Biochemist: The target is the SH2 domain of pig tyrosine-protein kinase SYK: WFHGKISRDESEQIVLIGSKTNGKFLIRARDNGSYALGLLHEGKVLHYRIDKDKTGKLSIPGGKNFDTLWQLVEHYSYKSDGLLRVLTVPC

The starting nanobody, numbered sequentially like the target, is: QVQLVESGGGLVQAGGSLRLSCAASGLISRLQEMAWFRRAPGKEREFVAAINLIDGRTYYADSVKGRFTISRDHAKNTVSLQMNSLRPEDTAVYYCAASEDYLPFAPHVADAYDYWGQGTRVTVSA

Backbone model:
Amino acid sequence: WFHGKISRDESEQIVLIGSKTNGKFLIRARDNGSYALGLLHEGKVLHYRIDKDKTGKLSIPGGKNFDTLWQLVEHYSYKSDGLLRVLTVPC
Amino acid sequence: QVQLVESGGGLVQAGGSLRLSCAASGLISRLQEMAWFRRAPGKEREFVAAINLIDGRTYYADSVKGRFTISRDHAKNTVSLQMNSLRPEDTAVYYCAASEDYLPFAPHVADAYDYWGQGTRVTVSA
Repeated sequence: WFHGKISRDESEQIVLIGSKTNGKFLIRARDNGSYALGLLHEGKVLHYRIDKDKTGKLSIPGGKNFDTLWQLVEHYSYKSDGLLRVLTVPC
Repeated sequence: QVQLVESGGGLVQAGGSLRLSCAASGLISRLQEMAWFRRAPGKEREFVAAINLIDGRTYYADSVKGRFTISRDHAKNTVSLQMNSLRPEDTAVYYCAASEDYLPFAPHVADAYDYWGQGTRVTVSA
């Protein structure tokens, strides 16, 4: 599910290939050292920013802090916890 | 890029109403959240209201809940703030803001918004 530095448009193309399964997702790296989650819901790709704080913790702003992207993906795969839906299928 | 232009500000008596509008132009297809913030003289900028452009969910500051209504016009890519029962403490410069990201936890956090308008002044007289 980690695609490195790809553009927002590229990430949408990748998520929209094949099945339109709700919760299909990927994570991309941004130029500023942050990340973005692309999440398919009802035919649209939603984008959530993932910020890194001064201590190196990762979060979608206002949400739970994680030490790694793996922990973030694991958490939101088990419960939506404020996302529009749970993560289901990695790209 | 995205440009935001506010309109509808002015002078109004306490108890009166105003409707603010925010027109978005440029690469607007990427916008997922829009909001209103305000800054009263000598104070920090504070959150007023937000609307998600994908699912239509709205959020309001406690100070305006029940008096202000945020809405969108899909056809014109505009977001409006209907302000009713205005009070002198509502006097501020009102700013439109937009984000390319969905903001499920922090629609009230100014740093999460990528684009800002120049602001429109609202003055509520006693």

Structural biologist: All structures and binding outcomes here are computed predictions, not measurements.

Biochemist: In the binder's CDR3, F105 rests against target I60, P61, G62, G63, Y76, D81, G82 and L83. Is F105→Y an upgrade?

Structural biologist: Yes, a large predicted upgrade, and it carries forward. The ring stays in that pocket and gains hydrogen bonds to target Y76 and the D81 backbone. The added hydroxyl probably anchors it.

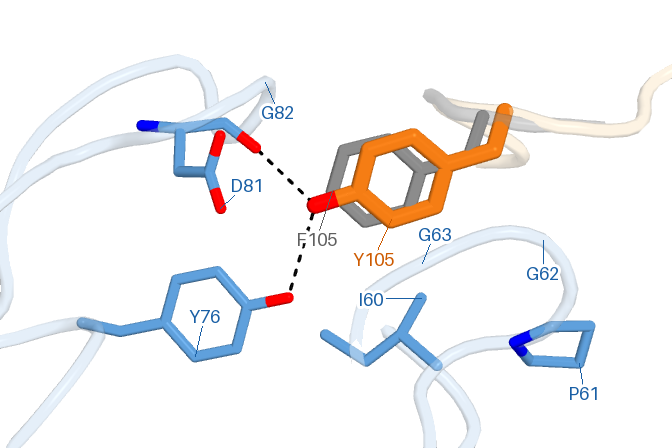
F105→Y, with the old side chain gray, the new one orange, and target residues including Y76 and D81 blue. Dashes in these pictures mark polar contacts in a single prediction; a bond that most other predictions lack is treated as absent in the text.

Biochemist: Binder E100 hydrogen-bonds through its backbone to target R8, and binder P104 touches target Y48 and I60. Would E100→S + P104→S make the complex more or less stable?

Structural biologist: Much less stable, by prediction, so both are dropped. No reliable binding pose emerges. Losing proline's packing and stiffness may unsettle CDR3, but the two effects can't be separated.

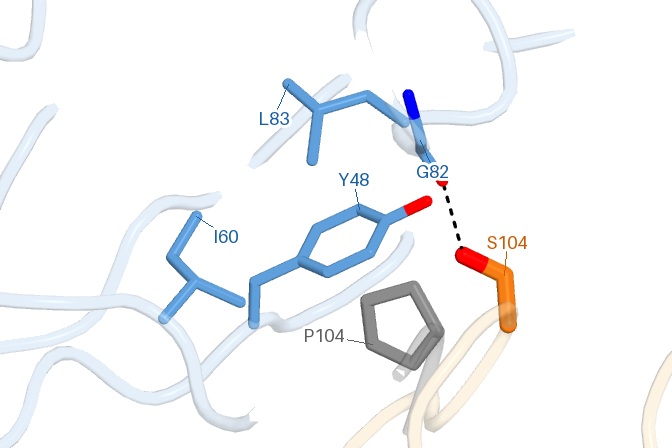
P104→S beside target Y48, I60, G82 and L83.

Biochemist: I54 in CDR2 touches target L46, while A112 in CDR3 grazes target R49. Does I54→Y + A112→Y bind more tightly or more loosely than the best design so far?

Structural biologist: More tightly, as modelled, and both are kept. Y54 contacts target H41, K44, L46 and L84 and hydrogen-bonds to the H41 backbone, while Y112 lies against target R49 and P61. The broader coverage may outweigh a lost salt bridge between binder D101 and target R8, though either swap could be responsible.

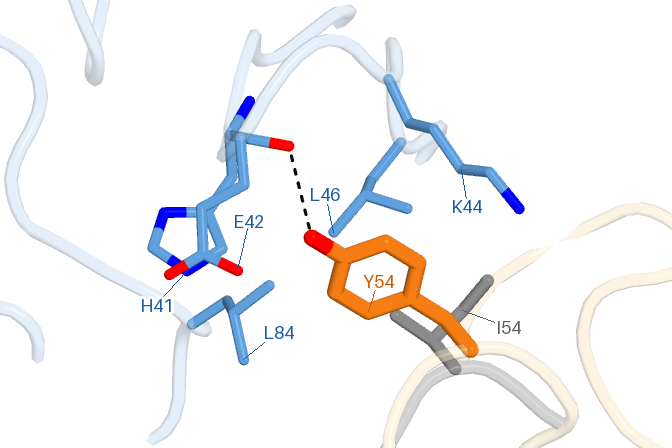
I54→Y among target H41, K44, L46 and L84.

Biochemist: Is E100→L + Y112→R an upgrade? Those binder residues hold target R8 and the R49/P61 patch, respectively.

Structural biologist: No, a predicted downgrade, so neither stays. L100 keeps the backbone bond, but R112 touches only target P61. Placing a positive charge near target R49 is a plausible cost.

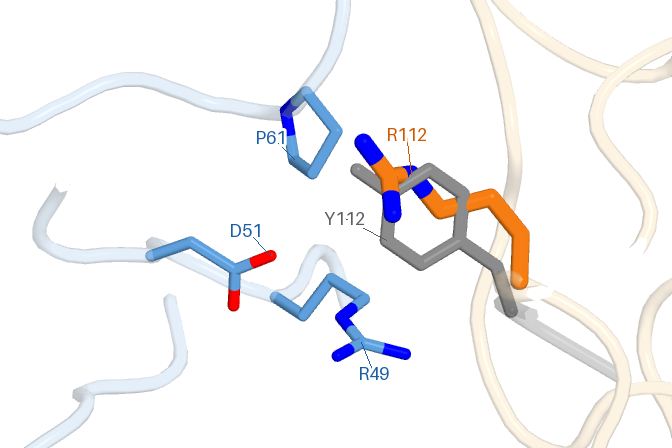
Y112→R near target R49, D51 and P61.

Biochemist: If P104→F replaced the binder proline against target Y48 and I60, would the complex be more or less stable?

Structural biologist: Less stable in the prediction, so proline stays. Phenylalanine reaches further, into the pocket used by binder Y105, which loses its contacts with target I60, P61 and G63. The two rings seem to compete for space.

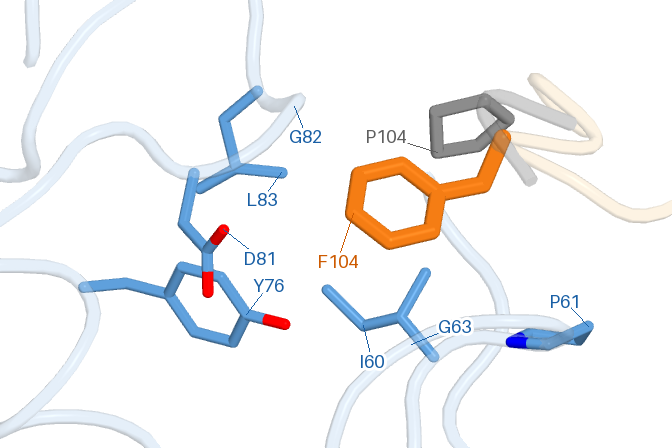
P104→F with target I60, G63, Y76, G82 and L83.

Biochemist: A110 in CDR3 has no consistent target contact. Does A110→P bind more tightly or more loosely?

Structural biologist: Neither; it is expected to bind about as well, and alanine stays. Proline makes no lasting contact either, which probably explains the indifference.

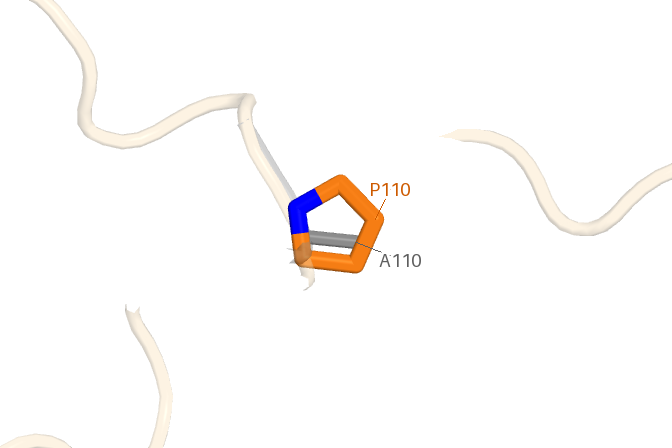
A110→P, with no target residue close enough to draw.

Biochemist: Binder Y105 fills its pocket and bonds to target Y76 and D81. Is Y105→N an upgrade?

Structural biologist: No, a large predicted downgrade, and it is discarded. Asparagine touches only target G62. Although polar, it appears too short to fill the pocket or reach tyrosine's hydrogen-bond partners.

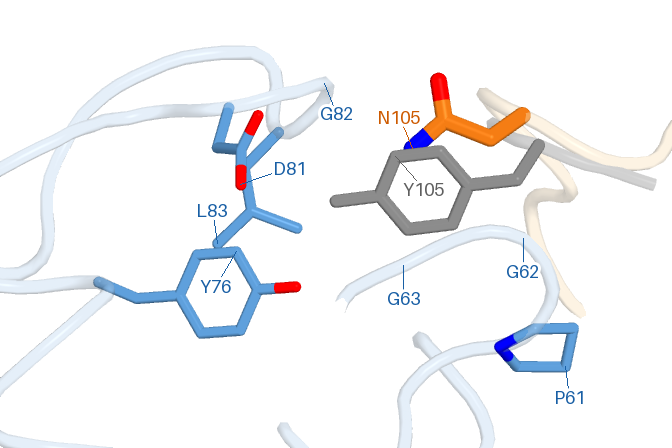
Y105→N near target G62, Y76 and D81.

Biochemist: In CDR1, R30 contacts target R8 and forms a salt bridge with target D9. Binder Q32 touches target L46 and H47, bonding to the latter's backbone. Would R30→Y + Q32→N make the complex more or less stable?

Structural biologist: Less stable, as computed, so neither is kept. Y30 still holds target R8 but trades the salt bridge for a hydrogen bond. N32, one carbon shorter, loses its bond and only brushes the target. Either loss could matter.

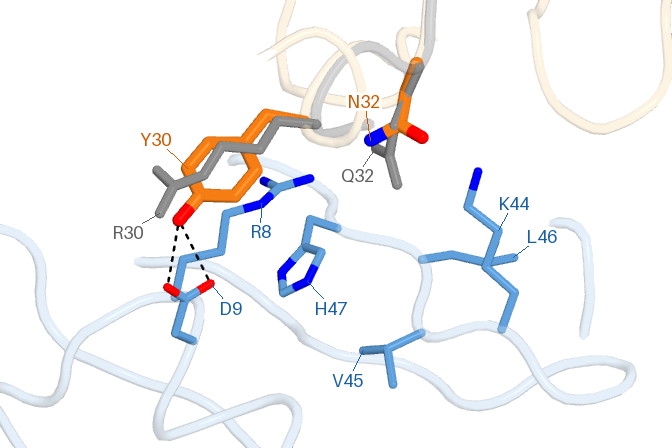
R30→Y + Q32→N beside target R8, D9, L46 and H47.

Biochemist: E100→Y + Y105→N changes the binder residues at target R8 and in the Y76 pocket. Is binding tighter or looser?

Structural biologist: Much looser, by prediction, and the variant is dropped. Y100 preserves the backbone bond, while N105 again touches only target G62. Asparagine alone is already very costly, so it likely explains this result.

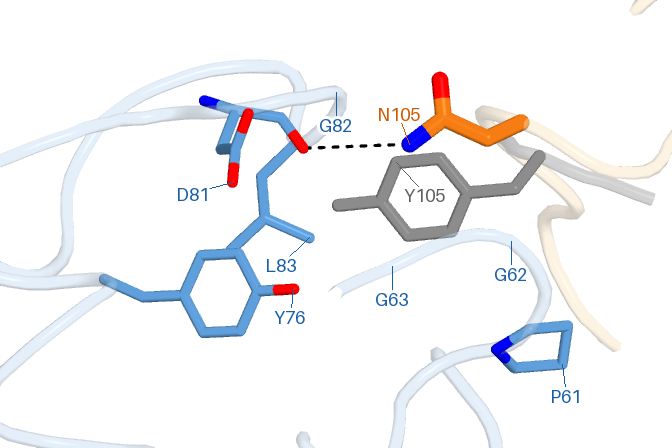
Y105→N with target G62, G63, Y76 and D81.

Biochemist: Is P104→Q + Y105→E an upgrade? It replaces the binder's proline on target Y48 and I60, and the neighbouring pocket tyrosine.

Structural biologist: No, a large downgrade in the model, so both are left out. Q104 touches target I60 and G82 but loses Y48, and E105 merely skims target P61. Flexible polar chains probably substitute poorly for two rings, and target D81 may repel glutamate.

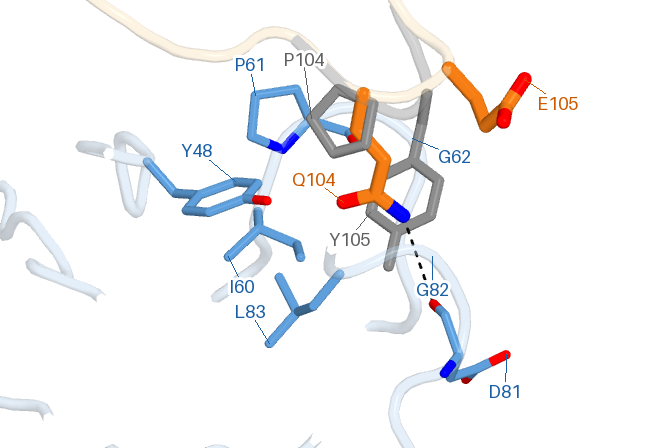
P104→Q + Y105→E among target Y48, I60, P61 and D81.

Biochemist: If Y105→H replaced the binder ring bonded to target Y76 and D81, would the complex be more or less stable?

Structural biologist: Predicted stability falls, so tyrosine stays. Histidine keeps contact with target G62 and G63 and the bond to the D81 backbone, but misses Y76. That partial fit may explain why it costs less than asparagine.

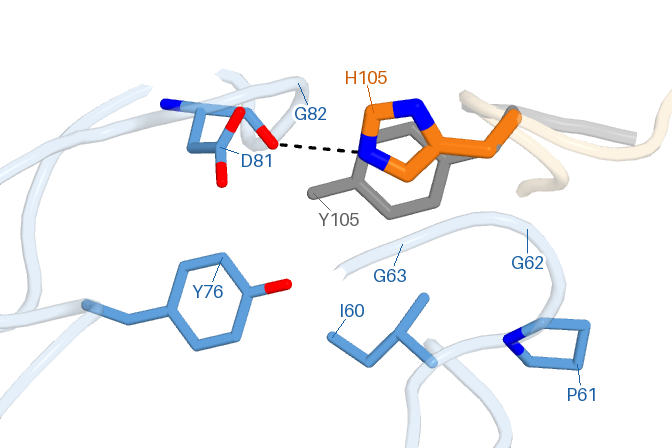
Y105→H near target G62, G63, Y76 and D81.

Biochemist: Binder R30 pairs with target D9, and binder Y105 with target Y76 and D81. Does R30→W + Y105→F bind more tightly or more loosely?

Structural biologist: More loosely, as modelled, and neither carries forward. W30 lies against target R8 and D9 without a salt bridge, and F105 fills the pocket without hydrogen bonds. The first variant suggests the missing hydroxyl matters; tryptophan's own effect is unclear.

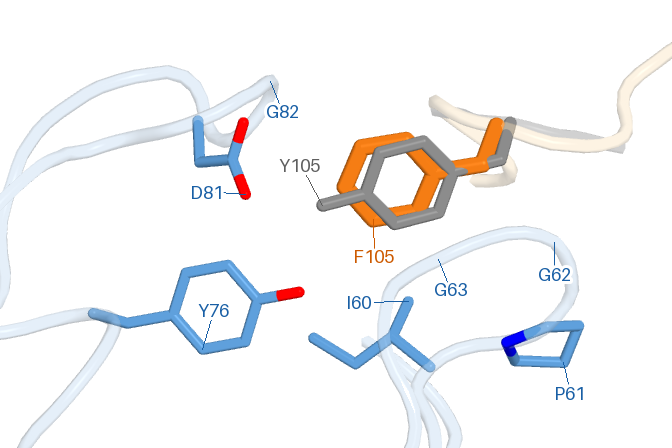
Y105→F among target I60, P61, Y76 and D81.

Biochemist: Binder Y54 covers target H41, K44, L46 and L84, and binder D101 forms salt bridges with the target's R30 and R49. Is Y54→K + D101→E an upgrade?

Structural biologist: No, a large predicted downgrade, so both are dropped. K54 touches only target L46, and its charge may sit badly near target K44. E101 keeps the bridge to target R30 and touches target H47 and R49, but loses the R49 bridge. The cost could come from either site.

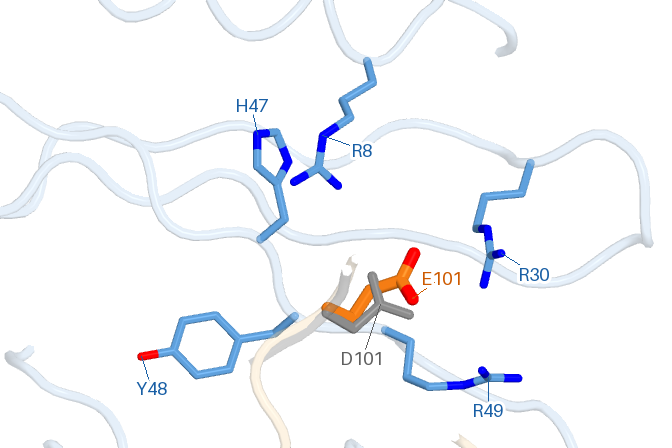
D101→E beside target R30, H47 and R49.

Biochemist: Y54→M + Y105→W replaces the binder tyrosines that bond to target H41 and to target Y76 and D81. Would the complex be more or less stable?

Structural biologist: Less stable, by prediction, so the best design so far stands. M54 touches just target K44 and L46. W105 occupies the pocket but makes neither hydrogen bond, suggesting that bulk alone isn't enough, though the swaps aren't separated.

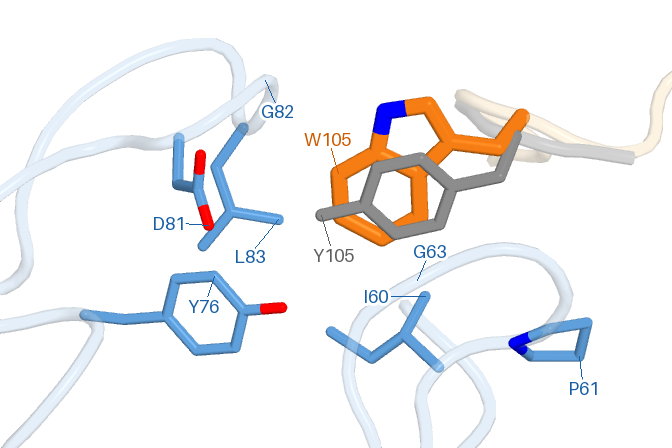
Y105→W with target I60, Y76, G82 and L83.

Biochemist: E33 in CDR1 has no regular target contact, while binder Y54 spans target H41, K44, L46 and L84. Does E33→A + Y54→I bind more tightly or more loosely?

Structural biologist: More tightly in the prediction, making this the best design so far. A33 has no regular contact either, I54 touches only target K44 and L46, and binder Q32 regains a bond to the target V45 backbone. These contacts don't clearly explain the gain; removing glutamate might help indirectly.

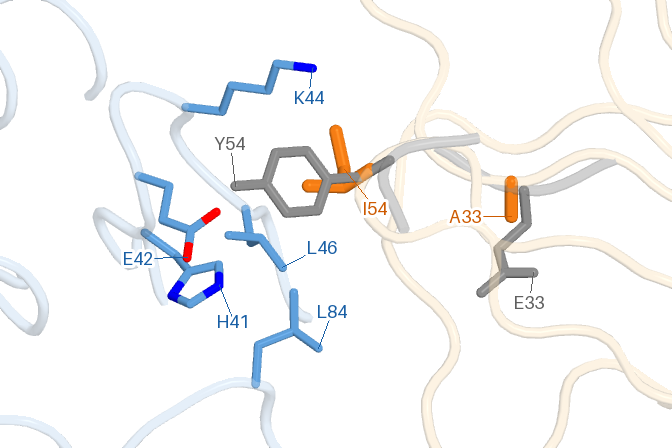
E33→A + Y54→I, with target H41, K44, L46 and L84.

Biochemist: D55 in CDR2 touches target L84, and binder Y112 rests on target R49 and P61. Is D55→G + Y112→L an upgrade?

Structural biologist: Yes, a predicted upgrade, and both are kept. G55 has no lasting target contact, L112 keeps both partners, and binder D101 loses its salt bridge to target R49. Contacts alone don't account for this. Removing a charge beside a leucine, or freeing the loop with glycine, might contribute.

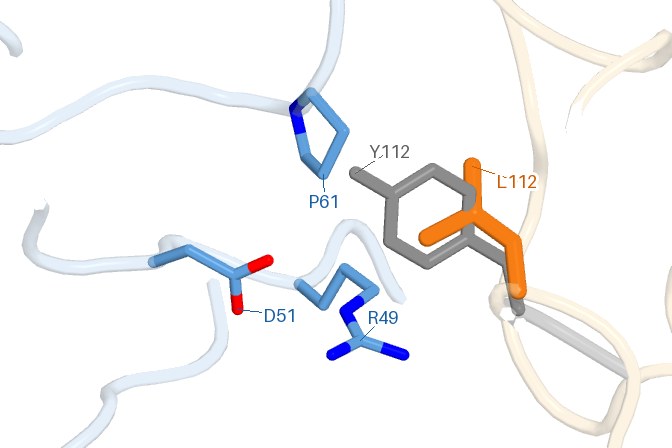
Y112→L near target R49, D51 and P61.

Biochemist: Which design ranks best overall?

Structural biologist: The one carrying E33→A + D55→G + F105→Y + A112→L, predicted to bind far better than the start: QVQLVESGGGLVQAGGSLRLSCAASGLISRLQAMAWFRRAPGKEREFVAAINLIGGRTYYADSVKGRFTISRDHAKNTVSLQMNSLRPEDTAVYYCAASEDYLPYAPHVADLYDYWGQGTRVTVSA

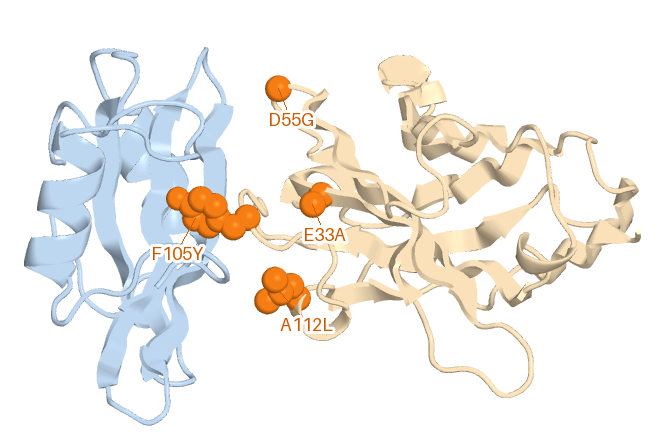
The final complex, with the target pale blue, the binder pale orange and side chains that differ from the start as orange spheres.

Biochemist: What does this target want from a binder?

Structural biologist: The predictions most clearly favor tyrosine at binder 105, filling the pocket while bonding to target Y76 and the D81 backbone. Beside it they favor compact P104. Binder Y102, never varied, adds packing and a backbone bond to target H47.

The favored designs also keep binder R30 paired with target D9, binder D101 with target R30, and binder Q32 reaching the target backbone at H47. Binder 100 bonds through its backbone, so its side-chain preference is unclear. Uncharged packing residues suit binder 54 and 112, and small ones appear acceptable at 33 and 55, though all of this rests on paired swaps.

The predictions disfavor short polar residues or other rings at 105 and a competing ring at 104. More tentatively, they argue against positive charges at 54 and 112, near target K44 and R49.